# Swapping side chains on a nanobody against a DUF3791 protein

The target is a DUF3791 domain-containing protein from Bacteroidales: MDKEIHNKVEYVVAIISEFAKAKHLTQSQAFRYLRRFKGISLINLHYNIMHTLRMEDVLDDLTAYCRRQGGAIA

The starting nanobody, numbered sequentially along its chain: EVQLVESGGGVVQPGGSLRLSCAASGFTFSSSVMYWYRQAAGIERELIAAIRRDGRTNYVDSVKGRFTISRDNSENTMYLQMNSLRAEDTGLYYCARSTIGSKYIGIAGDEIDSWGQGTLVTVSS

Predicted complex (target, then binder):
């Protein structure tokens, strides 16, 4: 596995864990929600700048994006 | 009507500096997240820097430490100070904003609704 791809996977896993904590979900629930409402796709698209943001800013951005994609979690 | 006008591009030698400007009108500049993108020949536009309304900044690793984004809300102008320029920095530089992304950095590319015309930066011996 390419080191760049490995780092992206680790980052996505960390975000899922932090999103689950913040929204009081299991990690499985958080993953399915972020996948369904294109949160995972956003992270992959903009990884180069998003991994430089504070986690709280990442979670705010993801929450807002997923809501624009039809998700209900605030 | 939203307008974004980039200026300050030119030809410089490696190691040189340039300062780009983005003059903005037609929206509430002071409350918007503003972005710099660049496009090298044959490559899609890439987001390279962003500045939030509170002045916090984020950069891709390839420019961090060399480029500085800033804003002057009284002049509705964003800047990109580019130091230690390299050949790989050659390309068209665009400022951008989005109706939806005025508060957020993490937006999809199709959520950018306003682009400037671009200003060309050429880093060549």
């Amino acid at each position: 596995m390419d080191k760049e791809i490995h780092n992206k996977v680790e980052y996505v896993v960390a975000i899922i864990s932090e999103f689950a904590k913040a929204k009081h979900l299991t990690q499985s629930q958080a993953f399915r929600y972020l996948r369904r409402f294109k949160g995972i796709s956003l992270i992959n698209l903009h990884y180069n700048i998003m991994h430089t943001l504070r986690m709280e800013d990442v979670l705010d951005d993801l929450t807002a994006y997923c809501r624009r994609q039809g998700g209900a979690i605030a | 009507e939203v307008q974004l006008v980039e200026s300050g591009g030119g030809v410089v030698q490696p190691g040189g500096s340039l300062r780009l400007s983005c003059a903005a009108s037609g929206f509430t500049f002071s409350s918007s997240v503003m972005y710099w993108y660049r496009q090298a020949a044959g490559i899609e536009r890439e987001l390279i820097a962003a500045i939030r309304r509170d002045g916090r900044t984020n950069y891709v690793d390839s420019v961090k430490g060399r480029f500085t984004i800033s804003r002057d809300n009284s002049e509705n102008t964003m800047y990109l100070q580019m130091n230690s320029l390299r050949a790989e920095d050659t390309g068209l530089y665009y400022c951008a904003r989005s109706t939806i992304g005025s508060k957020y950095i993490g937006i999809a590319g199709d959520e950018i609704d306003s682009w400037g015309q671009g200003t060309l930066v050429t880093v060549s011996s």

Every structure and outcome here is a computed prediction, with no experiment behind it.

## Y104->Q + G106->L

In the binder's CDR3 loop, Y104 rests against target D61 and A64, while G106 hydrogen-bonds to that aspartate through its backbone. Does Y104->Q + G106->L make a weaker binder?

No, a stronger one is predicted, and it becomes the running best, the base for further rounds until it is beaten. Q104 keeps both contacts. L106 keeps the hydrogen bond and nestles among target H46, M50, L53, V58 and D61. Covering this largely hydrophobic patch plausibly helps, though neither swap is tested alone.

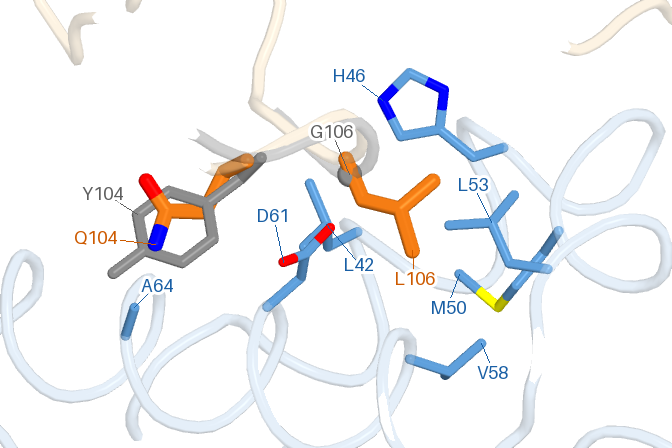
G106->L and Y104->Q, with old side chains gray, new ones orange, and target residues including M50, L53 and D61 blue. Only one of the repeated predictions is pictured each time, with dashes for its possible hydrogen bonds; the description keeps to bonds found in a majority of the models.

## Q104->T

Binder Q104 touches target D61 and A64. Is Q104->T an upgrade over the running best?

No, it is a predicted sideways move, so Q104 stays. Threonine reaches only target D61, suggesting that the A64 contact matters little here.

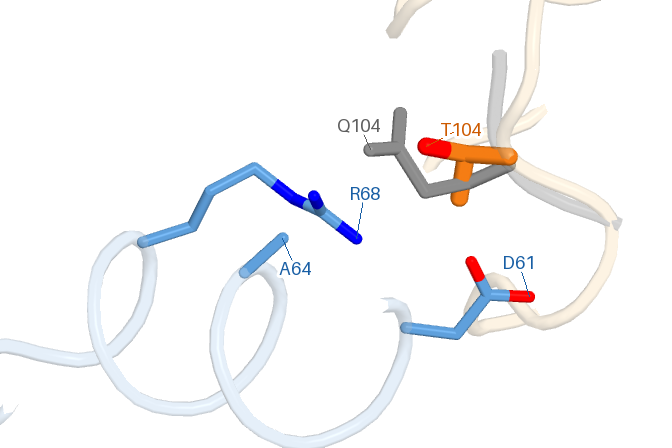
Q104->T beside target D61, A64 and R68.

## I100->P

I100, in CDR3, leans on target R68. What does I100->P do to complex formation?

It is predicted to change little, and I100 stays. Proline finds no steady partner, so the old contact looks dispensable.

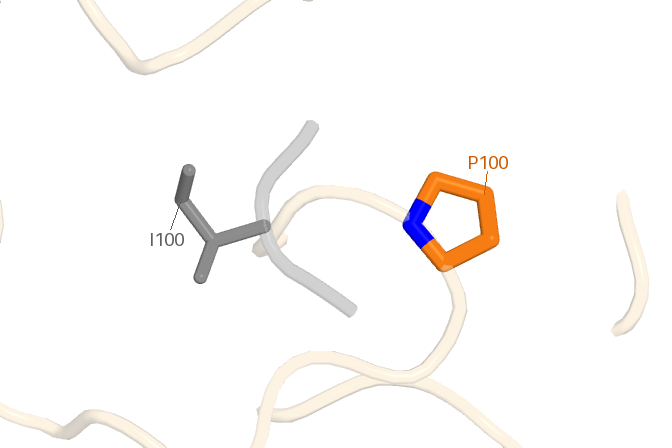
I100->P, with the old binder laid onto the new pose.

## Y59->I + L106->Q + A108->W

Binder Y59 grazes target I49 and T52, L106 covers the hydrophobic patch, and A108 meets target Y65. Would Y59->I + L106->Q + A108->W lose grip?

Yes, the predicted grip loosens greatly, and no reliable pose emerges. Polar glutamine on a greasy patch or a bulky tryptophan could be responsible, but their effects cannot be separated.

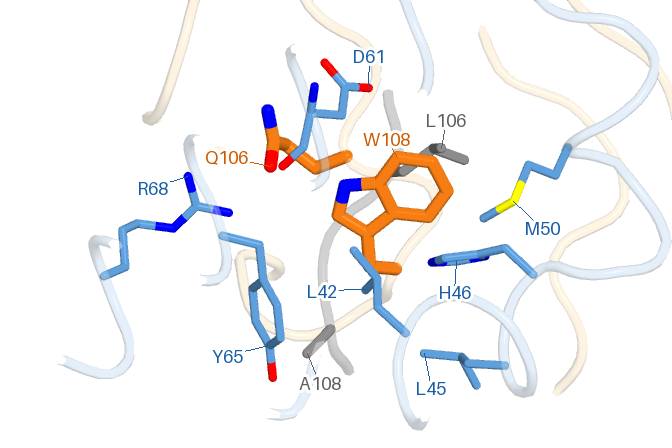
L106->Q and A108->W laid onto the earlier pose, near target H46, M50 and Y65.

## I105->T

Binder I105 touches target L53, and its backbone hydrogen-bonds to target D61. Could I105->T give a tighter hold?

No, a looser hold is expected, and the pose becomes uncertain. Smaller and more polar, threonine is probably a poorer partner for the target's leucine.

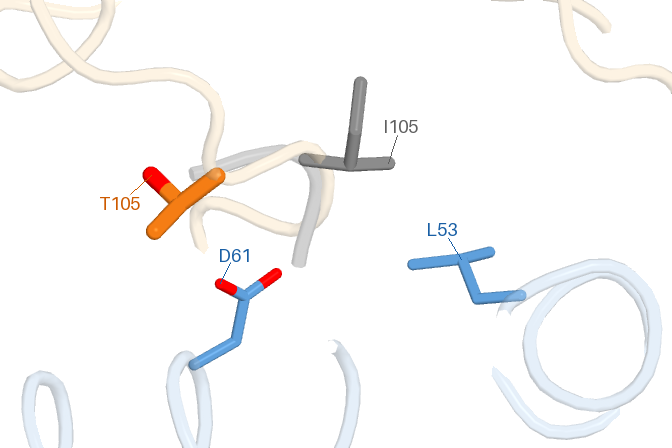
I105->T laid onto the earlier pose, near target L53 and D61.

## Y59->S

Y59, in CDR2, only brushes target I49 and T52. Is binding worse or better with Y59->S?

Better, the prediction says, and S59 joins the running best. Serine brushes the same two residues, so the contacts do not explain the gain.

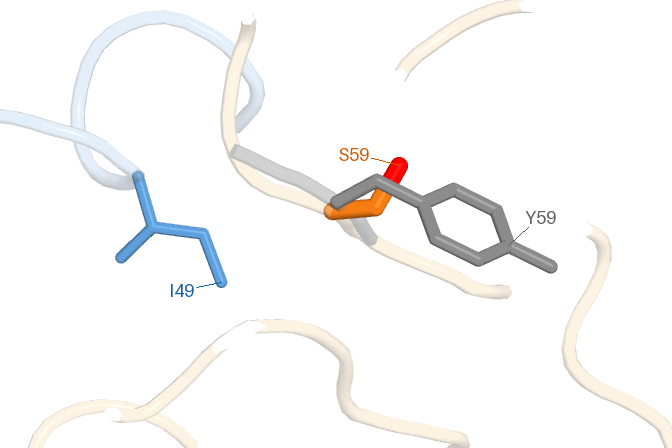
Y59->S beside target I49.

## R52->L

R52, in CDR2, forms a salt bridge with target D57. Does R52->L weaken the binder?

Yes, predicted binding is weaker. Leucine makes no steady contact, binder N58 loses a hydrogen bond to target T52, and L106 leaves target V58. The charge pair probably helps seat its surroundings.

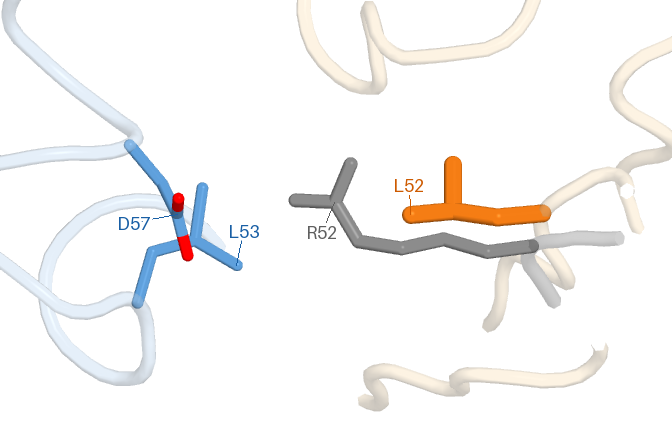
R52->L near target L53 and D57.

## S59->Y + I100->T + Q104->L

Binder S59 skims target I49 and T52, I100 meets target R68, and Q104 touches target D61 and A64. Is S59->Y + I100->T + Q104->L an upgrade?

No, it is a predicted downgrade. T100 retains target R68, but L104 loses target A64 and L106 loses target V58. Undoing the helpful serine swap may account for part of the drop.

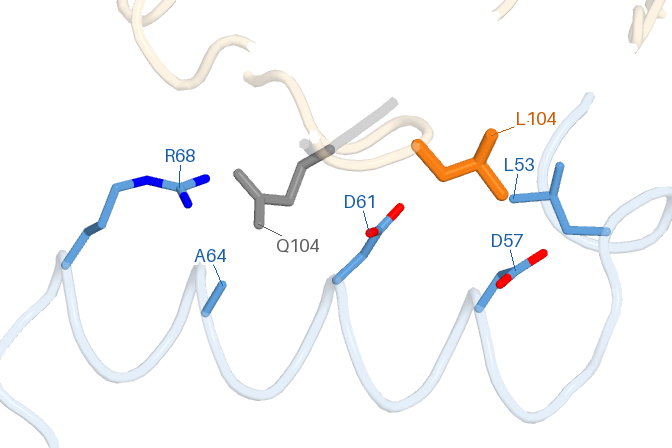
Q104->L near target D57, D61 and A64.

## S59->I

Binder S59 sits at the fringe of target I49 and T52. How does S59->I affect complex formation?

It is predicted to be about the same, so S59 stays. Isoleucine makes the same glancing contacts. Perhaps being smaller than tyrosine matters more here than polarity.

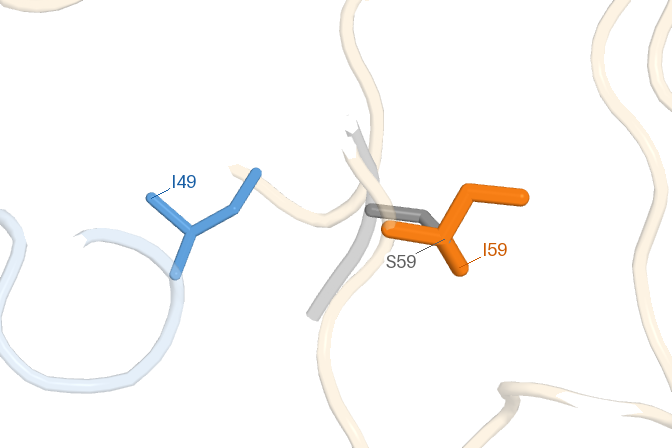
S59->I beside target I49.

## A108->F

A108, in CDR3, lies against target Y65. Would A108->F lose grip?

No, the modelled grip tightens, and F108 enters the running best. The ring trades target Y65 for L42, H46, I49 and M50, probably burying more hydrophobic surface.

The interface also rearranges. Binder R52 gains a salt bridge to target D61 and I105 reaches target D60, while Q104 loses its packing and N58 leaves target I49.

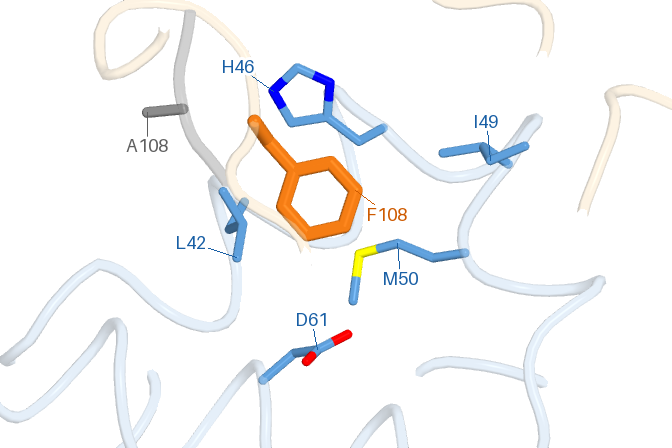
A108->F near target L42, H46, I49 and M50, with the old binder laid onto the new pose.

## G109->L

G109, in CDR3, hardly reaches target H46. Could G109->L tighten the hold?

No, the computed hold is looser. Leucine finds no stable contact, and although binder Q104 and N58 regain packing, R52 loses its bridge to target D61. The loop may struggle to fit leucine beside F108.

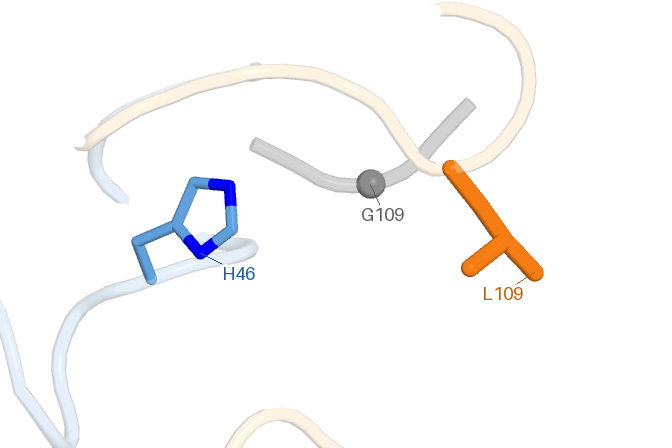
G109->L beside target H46.

## I105->V

Binder I105 now lies across target D60, D61 and A64. Is binding worse or better with I105->V?

Predicted binding is worse. Valine keeps the latter two contacts but misses D60, suggesting that isoleucine's extra carbon provides useful reach.

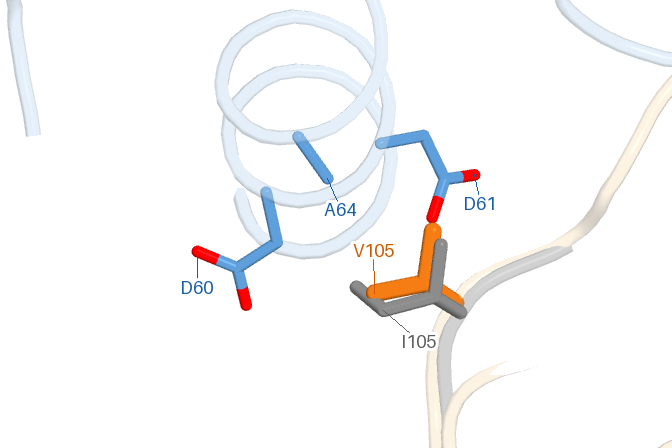
I105->V against target D60, D61 and A64.

## I105->N + L106->H + F108->S

Binder I105 touches target D60, D61 and A64. L106 now meets target L53 and hydrogen-bonds to target D61, while F108 covers target L42, H46, I49 and M50. Does I105->N + L106->H + F108->S make a weaker binder?

Yes, a far weaker one is predicted, with no trustworthy pose. Making three hydrophobic side chains polar likely removes much of the incentive to bury this loop.

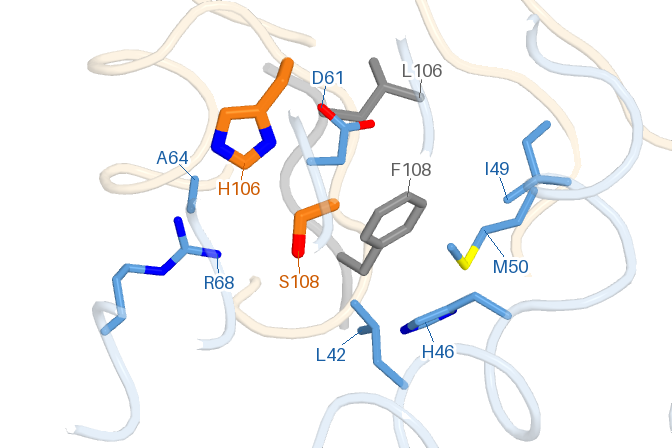
F108->S and L106->H near target L42, H46, M50 and D61.

## I107->E

I107, in CDR3, just grazes target R68. Is I107->E an upgrade?

No, it is a computed downgrade. Glutamate gains no lasting partner. Binder I105 picks up contacts, but the salt bridges from R52 to target D61 and from R56 to target D57 disappear. Added negative charge may sit poorly near this acidic stretch.

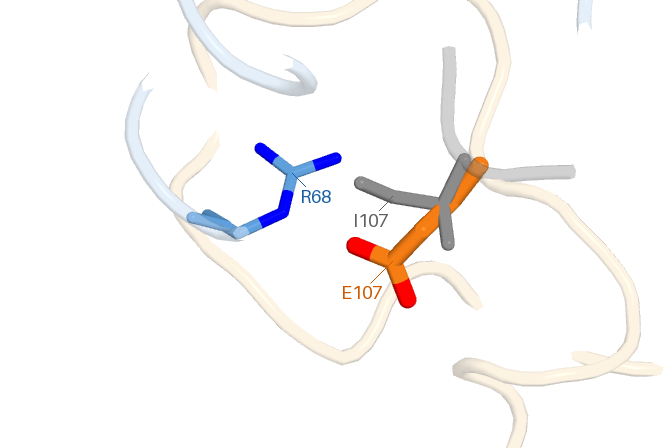
I107->E beside target R68.

## L106->F

Binder L106 touches target L53, with its backbone bonded to target D61. What does L106->F do to complex formation?

Complex formation is predicted to be strongly disfavoured. The ring keeps the bond and contacts target H46, I49, M50, L53 and D61, but binder F108 loses target H46 and R52 loses a salt bridge. The two rings may compete for one patch, so touching more residues need not mean fitting better.

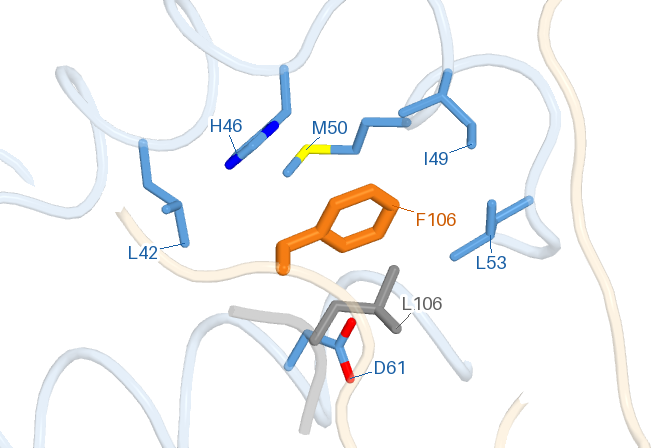
L106->F near target H46, I49, M50 and L53, with the old binder laid onto the new pose.

## R56->I + L106->R

R56, in CDR2, bridges to target D57 while close to the target's like-charged R54. Binder L106 contacts target L53 and D61. Would R56->I + L106->R lose grip?

Yes, the expected grip loosens sharply, and the pose is unresolved. Losing a salt bridge and putting charge near a hydrophobic patch probably outweigh any relief from repulsion.

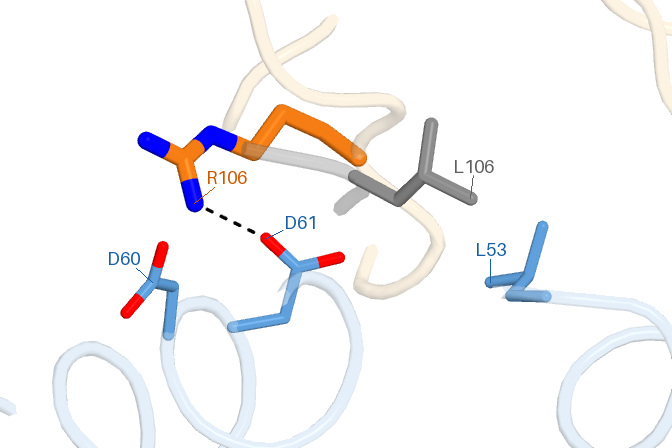
L106->R near target L53, D60 and D61.

## S59->N + F108->W

Binder S59 skims target I49 and T52, and F108 covers target L42, H46, I49 and M50. Could S59->N + F108->W give a tighter hold?

No, a far looser one is predicted. N59 skims the same residues, while W108 misses target I49. An oversized ring is a plausible cause, though asparagine may contribute.

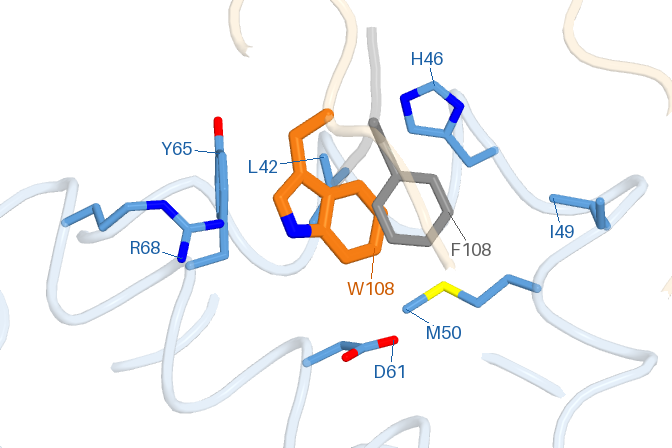
F108->W near target L42, H46, I49 and M50.

## F108->L

Binder F108 still spans those four target residues. Is binding worse or better with F108->L?

Much worse, by prediction. Leucine retains only target L42 and H46, and binder R52 and I105 lose contacts too. This arrangement seems to depend on phenylalanine's flat shape and reach.

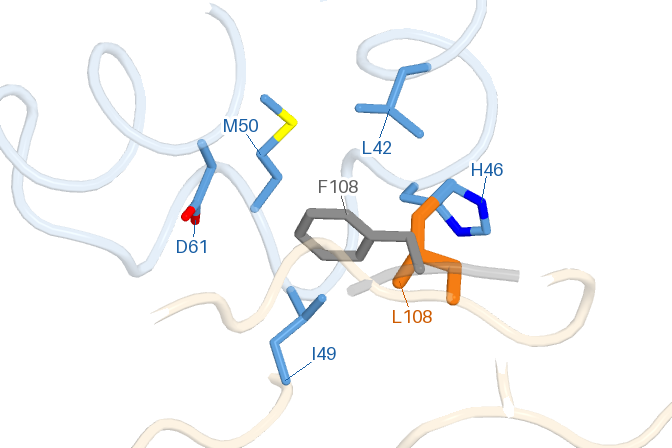
F108->L near target L42, H46, I49 and M50.

## Q104->Y + F108->A + G109->L

Binder Q104 and G109 only brush target D61 and H46 respectively, while F108 occupies its four-residue patch. Does Q104->Y + F108->A + G109->L make a weaker binder?

No, a far stronger one is predicted, and it becomes the running best. Y104 rests on target D61 and A64, A108 returns to target Y65, and L109 reaches target L45. In the framework, E46 gains a hydrogen bond to target N48, and L47 meets target H46. Binder R52 gives up its extra salt bridge, and I100 leaves target R68.

G109->L hurt beside F108, so alanine may give leucine room to settle, although no single swap can take the credit.

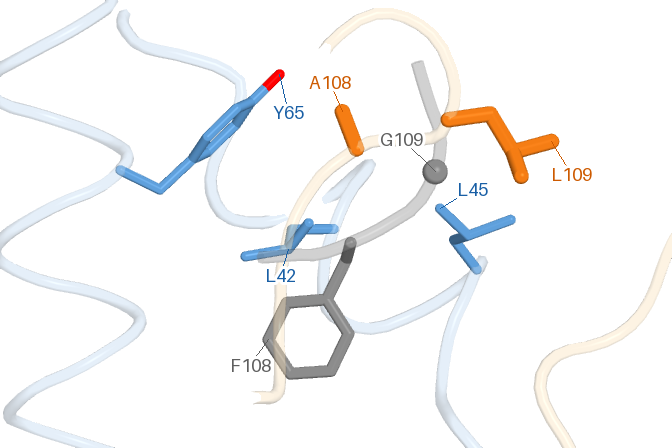
F108->A and G109->L near target L42, L45 and Y65, with the old binder laid onto the new pose.

## The resulting design

The overall best carries Y59->S + G106->L + G109->L and is predicted to bind far better than the start, with a confidently modelled interface.

Its sequence: EVQLVESGGGVVQPGGSLRLSCAASGFTFSSSVMYWYRQAAGIERELIAAIRRDGRTNSVDSVKGRFTISRDNSENTMYLQMNSLRAEDTGLYYCARSTIGSKYILIALDEIDSWGQGTLVTVSS

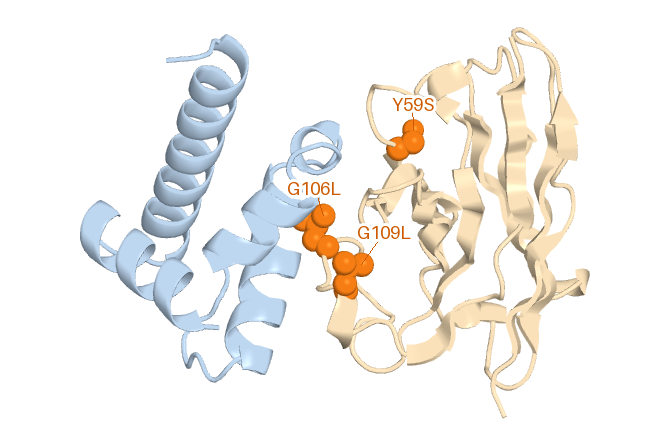
The final complex, with the target pale blue, the binder pale orange, and side chains that differ from the start as orange spheres.

## What this target wants

The predictions favor a hydrophobic CDR3 with carefully sized side chains: isoleucine at 105 against target L53, leucine at 106 on the patch around target M50, and alanine at 108 paired with leucine at 109, which reaches target L45. Backbone hydrogen bonds tie this loop to target D61 and H46, with binder Y104 packing alongside and E111 pairing with target R68.

In CDR2, they favor arginine at 52, which joins R56 in bridging to target D57, while N58 hydrogen-bonds to target T52. Framework residues extend the interface across target N48, I49 and H51. Binder position 59 does better with serine or isoleucine than with tyrosine, and 100 and 104 tolerate some change.

The predictions argue against smaller or polar residues at binder position 105, negative charge at 107, and removing the charge at 52. Phenylalanine at 108 helps alone, but fares poorly beside phenylalanine at 106 or leucine at 109, so these neighbours are best chosen together.